User: How does a small protein grip a site made mostly of exposed strands, where oily and aromatic side chains lie beside backbone groups that need hydrogen bonds? The target is a fibulin C-terminal Ig-like domain-containing protein from Euteleostomi, and the binder has 94 residues.

Target: MDSRPCRHMPKTISFHYLPLPSNLKTPITLFRMATASAPGRPGPNSLRFGIVGGNSRGHFVMQRSDRQTGELILVQTLEGPQTLEVDVDMSEYLDRSFQANHVSKVTIFVSPYDF

Starting binder: MLTEEQRRALRRLARLLERYFDEEDIELKVVDIEEIEEGGPVFARIRPESPKPLVFFALIDPDLREAHVLVYDREENRYRFLRVEDDEIEEEEL

Folding the sequences together gives this model.
């Protein structure tokens, strides 16, 4: 029996704010998600990374950079002034069973000015 | 229209960046100031007084406790992201 006190990985949310100039050259990594999940538990496909909101115009992709890290990448230029919110998810699975997830809500403020 | 507190926060941020980049021998001024929405975060461009390669884009949260800075080095074509809280700068890796 696992002797840990009633611990689990509930859904969690964090908020992040990024200022960008207009016409920033793409591709560029804007944000990284990584987990410090309990060691020895996750299998090889225990983490999934994805965009779960705010990508209807296709400005972003989410790519795994290694087993424990996902990167949010801007792949189309943005022109300001505008504010965008893109929601990214990191979900932990064990044997195809959902264990926990974290959502990062990334707010991007695009200046009307370029570099 | 910016409040006096917002202007003070931006000037303080510029001075903090001058110290963080003291090896660059850089003097910074705040330019191109825009409030994203009334009562919301303030966006500002911060630039060197002399021809230096660094350009800074800053966002200060409405409570004036946290700032987010994009640093672009034109000569190296490199970006760096900084988070500033309570006058401490933490550089984020990208």
């Amino acid at each position: 029996m696992d002797s840990r006190p009633c611990r689990h990985m509930p859904k969690t949310i964090s908020f992040h704010y990024l200022p960008l100039p207009s016409n920033l050259k793409t591709p560029i990594t804007l944000f990284r998600m990584a987990t410090a999940s309990a060691p020895g538990r996750p299998g090889p496909n225990s983490l999934r990374f994805g965009i779960v909101g705010g990508n209807s115009r296709g400005h972003f992709v989410m790519q795994r950079s290694d087993r424990q890290t996902g990167e949010l990448i801007l792949v189309q230029t943005l022109e300001g002034p505008q504010t965008l919110e893109v929601d990214v998810d990191m979900s932990e699975y064990l044997d195809r069973s959902f264990q926990a997830n974290h959502v990062s809500k990334v707010t991007i403020f695009v200046s009307p000015y370029d570099f | 229209m910016l409040t006096e507190e917002q202007r003070r926060a931006l000037r303080r941020l510029a001075r903090l960046l001058e110290r963080y980049f003291d090896e660059e021998d850089i003097e910074l001024k705040v330019v191109d100031i825009e409030e994203i929405e009334e009562g919301g975060p303030v966006f500002a461009r911060i630039r060197p007084e002399s021809p230096k390669p660094l350009v800074f884009f800053a966002l200060i949260d409405p409570d004036l406790r946290e700032a987010h800075v994009l640093v672009y080095d034109r000569e190296e074509n490199r970006y760096r992201f900084l988070r500033v809280e309570d006058d401490e700068i933490e550089e984020e890796e990208l």

Expert: It has to cover the oily surface without stranding polar groups away from water. All structures and outcomes here are computed, with each effect resting on a model's assessment of the interface rather than a measurement.

User: The first variant changes the binder's histidine 68 to aspartate and leucine 70 to tyrosine. His68 lies against target Tyr17, and Leu70 against target Leu20, Pro21 and Phe115. Would it outcompete the starting design?

Expert: No, it is predicted to lose badly. No reliable pose emerges. A charge or a bulky ring may fit this surface poorly, but their effects cannot be separated.

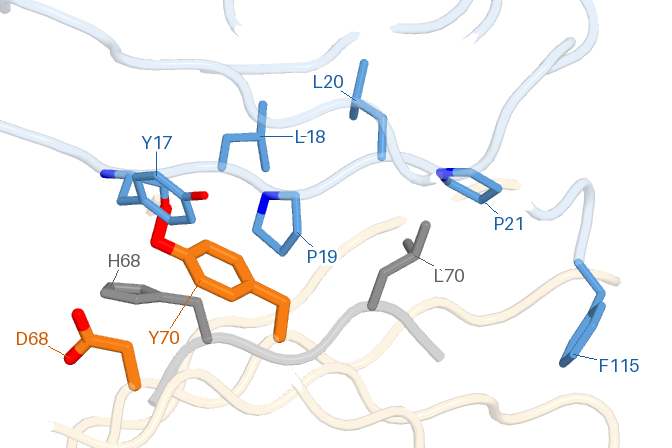
Histidine 68 to aspartate and leucine 70 to tyrosine near target Tyr17, Leu20, Pro21 and Phe115, with old side chains gray, new ones orange and target residues blue. In every panel, a dashed line is a polar contact in that particular model; some don't hold up in repeat predictions, and the text doesn't count them.

User: Does binding drop with aspartate 63 to arginine and tyrosine 72 to lysine? Asp63 has no consistent contact, while Tyr72 touches target Phe115.

Expert: Yes, predicted binding falls. The placement becomes uncertain, possibly because lysine cannot offer Phe115 the same flat ring.

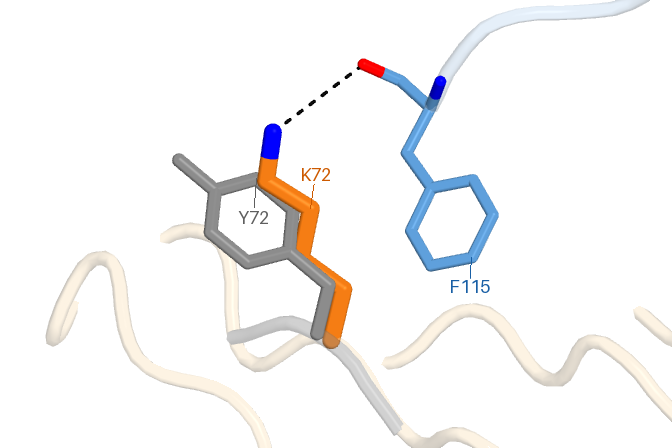
Tyrosine 72 to lysine beside target Phe115.

User: Any penalty from alanine 58 to isoleucine with tyrosine 79 to arginine? Ala58 grazes target Pro19, and Tyr79 meets target Leu24, Ile28 and Phe115.

Expert: Yes, a predicted penalty. The model cannot settle on a complex. Arginine may suit that oily cluster poorly, though the isoleucine could also contribute.

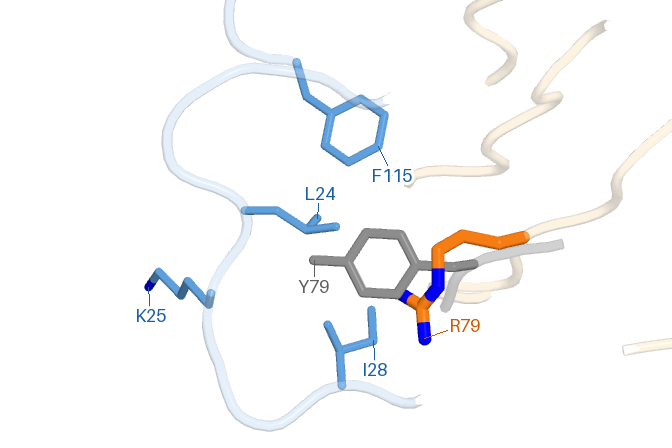
Tyrosine 79 to arginine near target Leu24, Ile28 and Phe115.

User: His68 touches target Tyr17, and Phe81 touches target Leu18. With histidine 68 to phenylalanine and phenylalanine 81 to leucine, would the binder hold more firmly?

Expert: No, much less firmly, by prediction. There is no dependable pose to inspect, but greasy replacements alone appear insufficient.

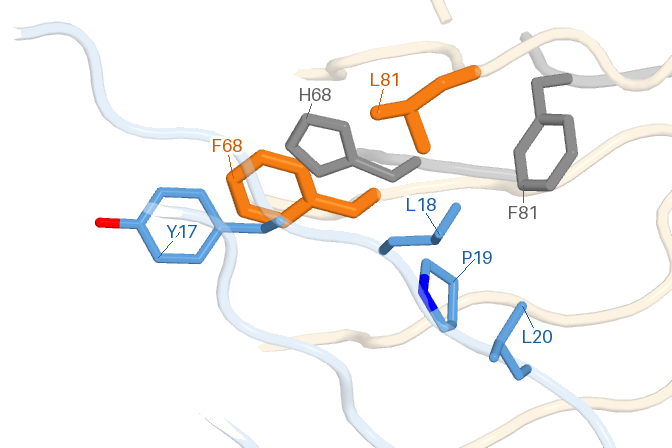
Histidine 68 to phenylalanine and phenylalanine 81 to leucine near target Tyr17 and Leu18.

User: Would aspartate 61 to tyrosine with histidine 68 to asparagine beat the starting design? Asp61 has no regular partner, and His68 rests on target Tyr17.

Expert: Yes, by a wide predicted margin, and this becomes the incumbent. Tyr61 hydrogen-bonds to target His16 and lies against it and Tyr17. Asn68 bonds to the backbone of Tyr17 and touches Leu18. Together they plausibly secure this strand, outweighing lost backbone bonds from the binder's Arg45 and Leu94.

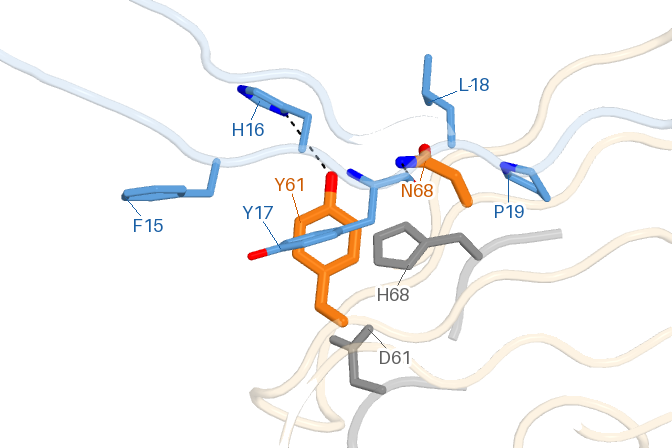
Aspartate 61 to tyrosine and histidine 68 to asparagine along target His16, Tyr17 and Leu18.

User: Leu59 now touches target Tyr17, Leu18 and Pro19. Does leucine 59 to methionine weaken binding?

Expert: No, predicted binding rises, and the mutation is kept. Met59 retains those neighbours and also reaches target Phe109. Its longer, flexible chain probably spans the two strands better.

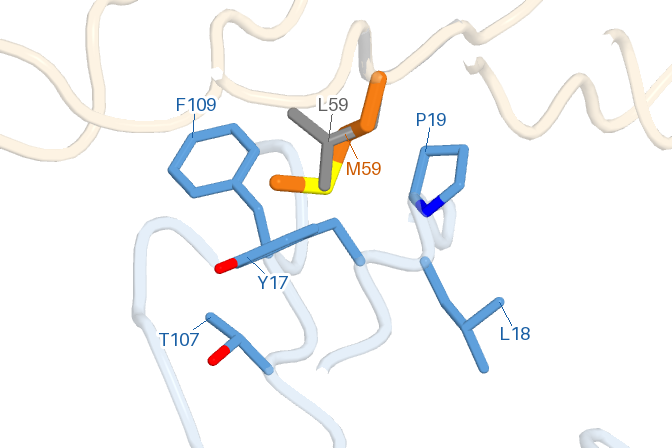
Leucine 59 to methionine among target Tyr17, Leu18, Pro19 and Phe109.

User: Is there a cost to phenylalanine 56 to leucine? Phe56 makes no lasting target contact.

Expert: None is predicted, and no bonus either, so the incumbent stays. Leu56 also stays clear of the target. The binder's Arg74 loses a bond to the backbone of target Phe115, apparently with little consequence.

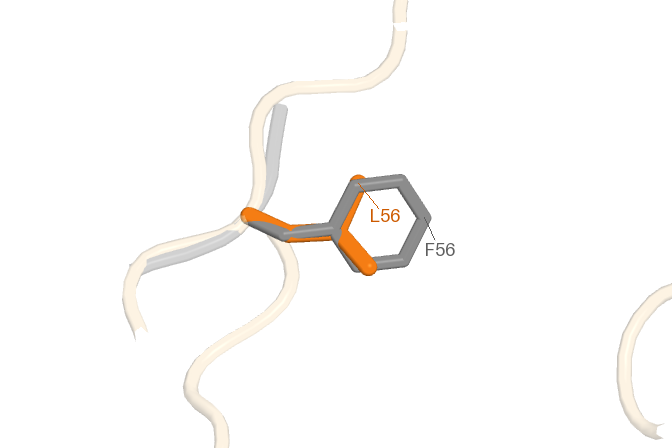
Phenylalanine 56 to leucine, with no target residue close enough to draw.

User: Would phenylalanine 43 to tyrosine with tyrosine 72 to arginine tighten the grip? Phe43 covers target Pro19, Phe109 and Ser111, and Tyr72 meets Phe115.

Expert: No, the predicted grip is far weaker. No convincing pose remains. A buried hydroxyl at 43 could be costly, and this is again a loss with a positive charge at 72, though neither mutation is isolated.

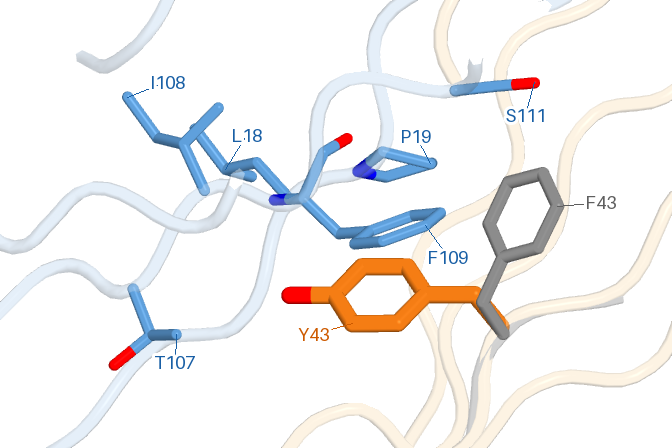
Phenylalanine 43 to tyrosine, laid onto the incumbent's pose near target Pro19, Phe109 and Ser111.

User: Arg45 touches target Tyr113, and Phe81 now touches target Ile28. Would arginine 45 to tyrosine with phenylalanine 81 to tryptophan outcompete the incumbent?

Expert: No, it is expected to trail far behind. Tyr45 contacts target Pro112 and Tyr113, and Trp81 bonds to the backbone of Pro19. But the binder shifts, its Asp32 leaving Tyr113 and its Glu34 leaving Phe109. The new contacts may not repay that displacement.

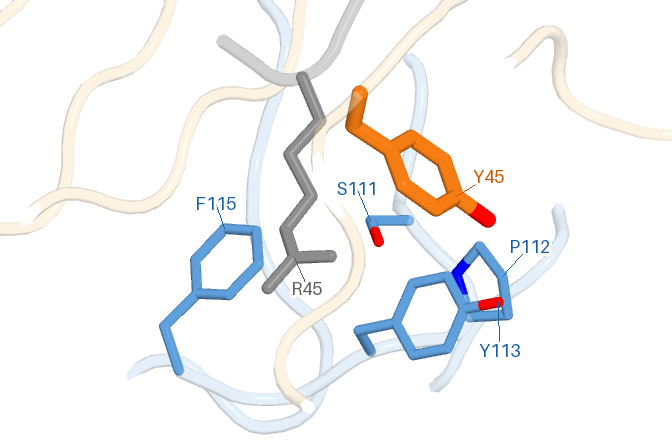
Arginine 45 to tyrosine near target Pro112 and Tyr113.

User: Does binding fall when phenylalanine 81 to tryptophan comes with leucine 94 to alanine? Phe81 touches target Ile28, and Leu94 touches target Thr29 and Arg32.

Expert: No, computed binding improves, and both mutations carry forward. Trp81 nestles against target Leu18, Pro19, Leu20 and Leu30 and hydrogen-bonds to the backbone of Thr29. Ala94 touches Ile28, and the binder's Glu92 gains a salt bridge with Arg32. The large indole seems to suit this hollow, but given the previous variant, its benefit may depend on the accompanying mutation.

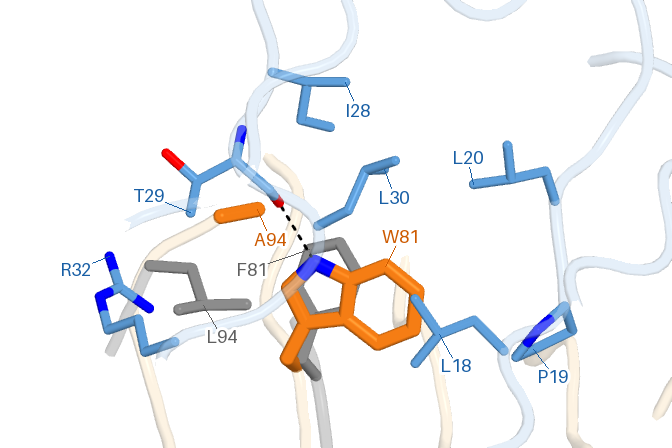
Phenylalanine 81 to tryptophan and leucine 94 to alanine near target Leu18, Leu20, Ile28, Thr29 and Leu30.

User: Any penalty from valine 55 to histidine with alanine 58 to isoleucine? Val55 meets target Phe115, and Ala58 just brushes Pro19.

Expert: Yes, a large predicted one. His55 still touches Phe115, and Ile58 has no stable contact. Despite new backbone bonds elsewhere, the binder's Tyr61 loses target His16, which may account for the drop.

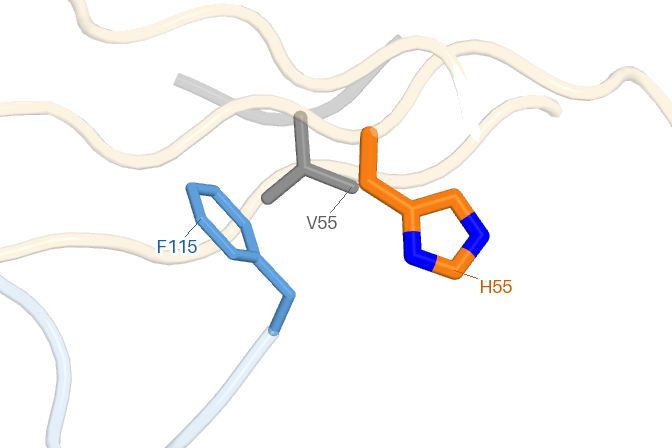
Valine 55 to histidine beside target Phe115.

User: Pro41 touches target Tyr17, and Trp81 fills the hollow by Leu20 and Thr29. Would proline 41 to tryptophan with tryptophan 81 to tyrosine hold more firmly?

Expert: No, far less firmly in the model. Trp41 adds target Phe109, but Tyr81 keeps only Leu18 and Leu30 and lacks the Thr29 bond. Tyr61 also loses its bond to His16. The smaller ring may underfill the hollow, although Trp41 could share the blame.

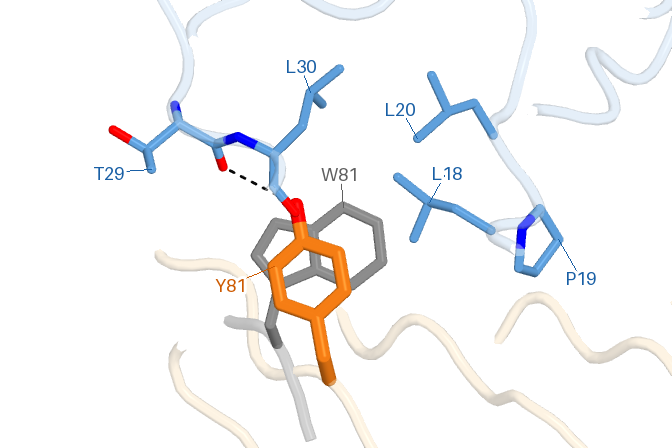
Tryptophan 81 to tyrosine near target Leu18, Leu20, Thr29 and Leu30.

User: Would phenylalanine 57 to methionine with asparagine 68 to glutamate beat the incumbent? Phe57 contacts target Pro19, Leu20, Pro21, Ser111, Tyr113 and Phe115, while Asn68 bonds to the Tyr17 backbone.

Expert: No, a heavy loss is predicted. The pose is unresolved. Methionine lacks the ring's broad face, and glutamate cannot donate a hydrogen bond as asparagine can. Either could matter.

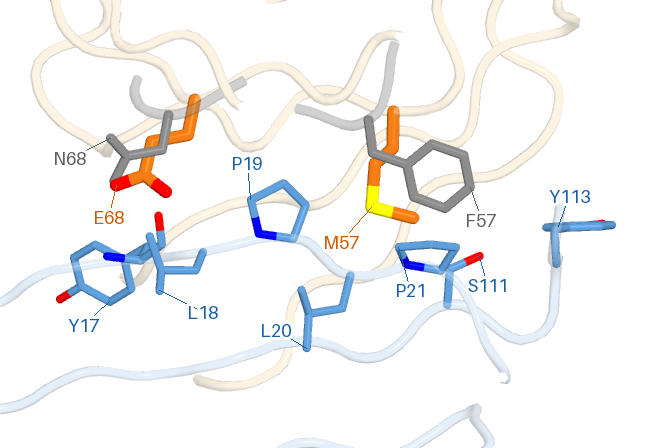
Phenylalanine 57 to methionine and asparagine 68 to glutamate, laid onto the incumbent's pose near target Tyr17, Pro19, Pro21 and Tyr113.

User: Does binding decline with phenylalanine 57 to tyrosine and arginine 83 to glutamine? Phe57 occupies that same patch, and Arg83 skims target His16 and Phe31.

Expert: Yes, predicted binding declines sharply. Tyr57 keeps most neighbours and bonds to the backbones of target Tyr113 and Asp114, while Gln83 has no persistent contact. Local contacts do not explain the loss, though the bond from Tyr61 to His16 disappears again.

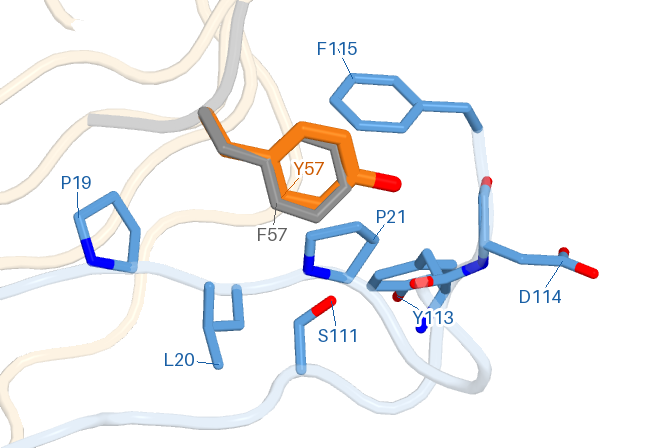
Phenylalanine 57 to tyrosine near target Pro19, Pro21, Tyr113, Asp114 and Phe115.

User: Any cost from tyrosine 61 to histidine alone? Tyr61 bonds to target His16 and rests against it and Tyr17.

Expert: Yes, a steep predicted cost. His61 touches only Tyr17, and the binder's Met59 and Asn68 lose target Leu18. This single mutation suggests that tyrosine's reach and hydroxyl help seat the neighbouring residues too.

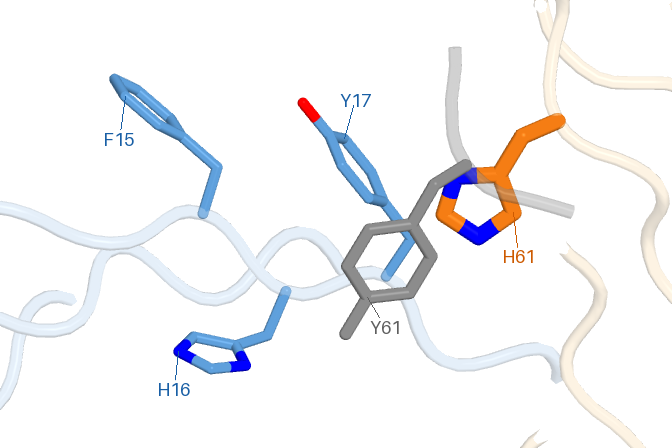
Tyrosine 61 to histidine beside target His16 and Tyr17.

User: Would alanine 58 to proline strengthen the hold? Ala58 only grazes target Pro19.

Expert: No, the modelled hold is much weaker. No trustworthy pose appears. Proline lacks a backbone NH and probably distorts the strand carrying Phe57 and Met59. Both isoleucine variants also lose, so this position may need a small, strand-compatible residue.

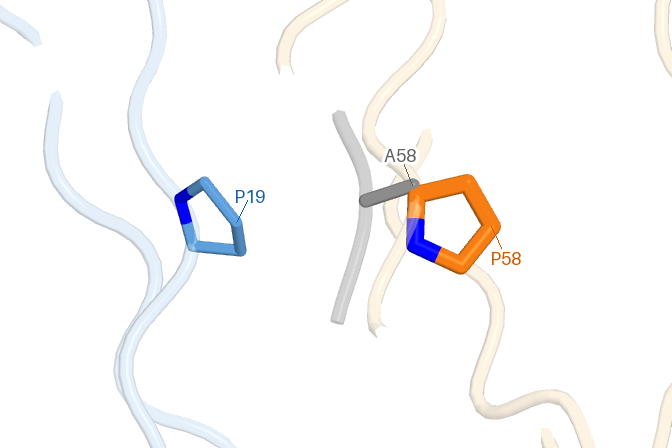
Alanine 58 to proline, laid onto the incumbent's pose near target Pro19.

User: Which design comes out best, and what does this target want?

Expert: The best carries leucine 59 to methionine, aspartate 61 to tyrosine, histidine 68 to asparagine, phenylalanine 81 to tryptophan and leucine 94 to alanine. Its interface is confidently modelled and predicted to be far better than the start's.

Final binder: MLTEEQRRALRRLARLLERYFDEEDIELKVVDIEEIEEGGPVFARIRPESPKPLVFFAMIYPDLREANVLVYDREENRYRWLRVEDDEIEEEEA

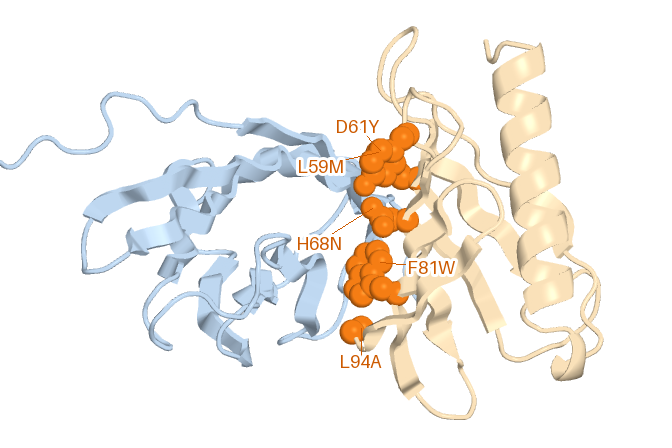
The final complex, with the target pale blue, the binder pale orange and side chains that differ from the start as orange spheres.

The predictions favor oily coverage of the target's strand from His16 to Pro21, secured by well-placed hydrogen bonds. On the binder, that means tyrosine at 61 for His16, flexible methionine at 59 reaching Phe109, a neutral amide at 68 for the Tyr17 backbone, and tryptophan at 81 beside Leu20 and Thr29, paired with alanine at 94. Phe43 and Phe57 cover target Pro19, while Val55, Tyr72 and Tyr79 surround target Phe115.

The predictions disfavor histidine at 61 and proline at 58. Less certainly, since the evidence comes from paired mutations, they argue against acids at 68, positive charges at 72 or 79, added hydroxyls at 43 or 57, and extra contacts that come at the expense of the bond to target His16.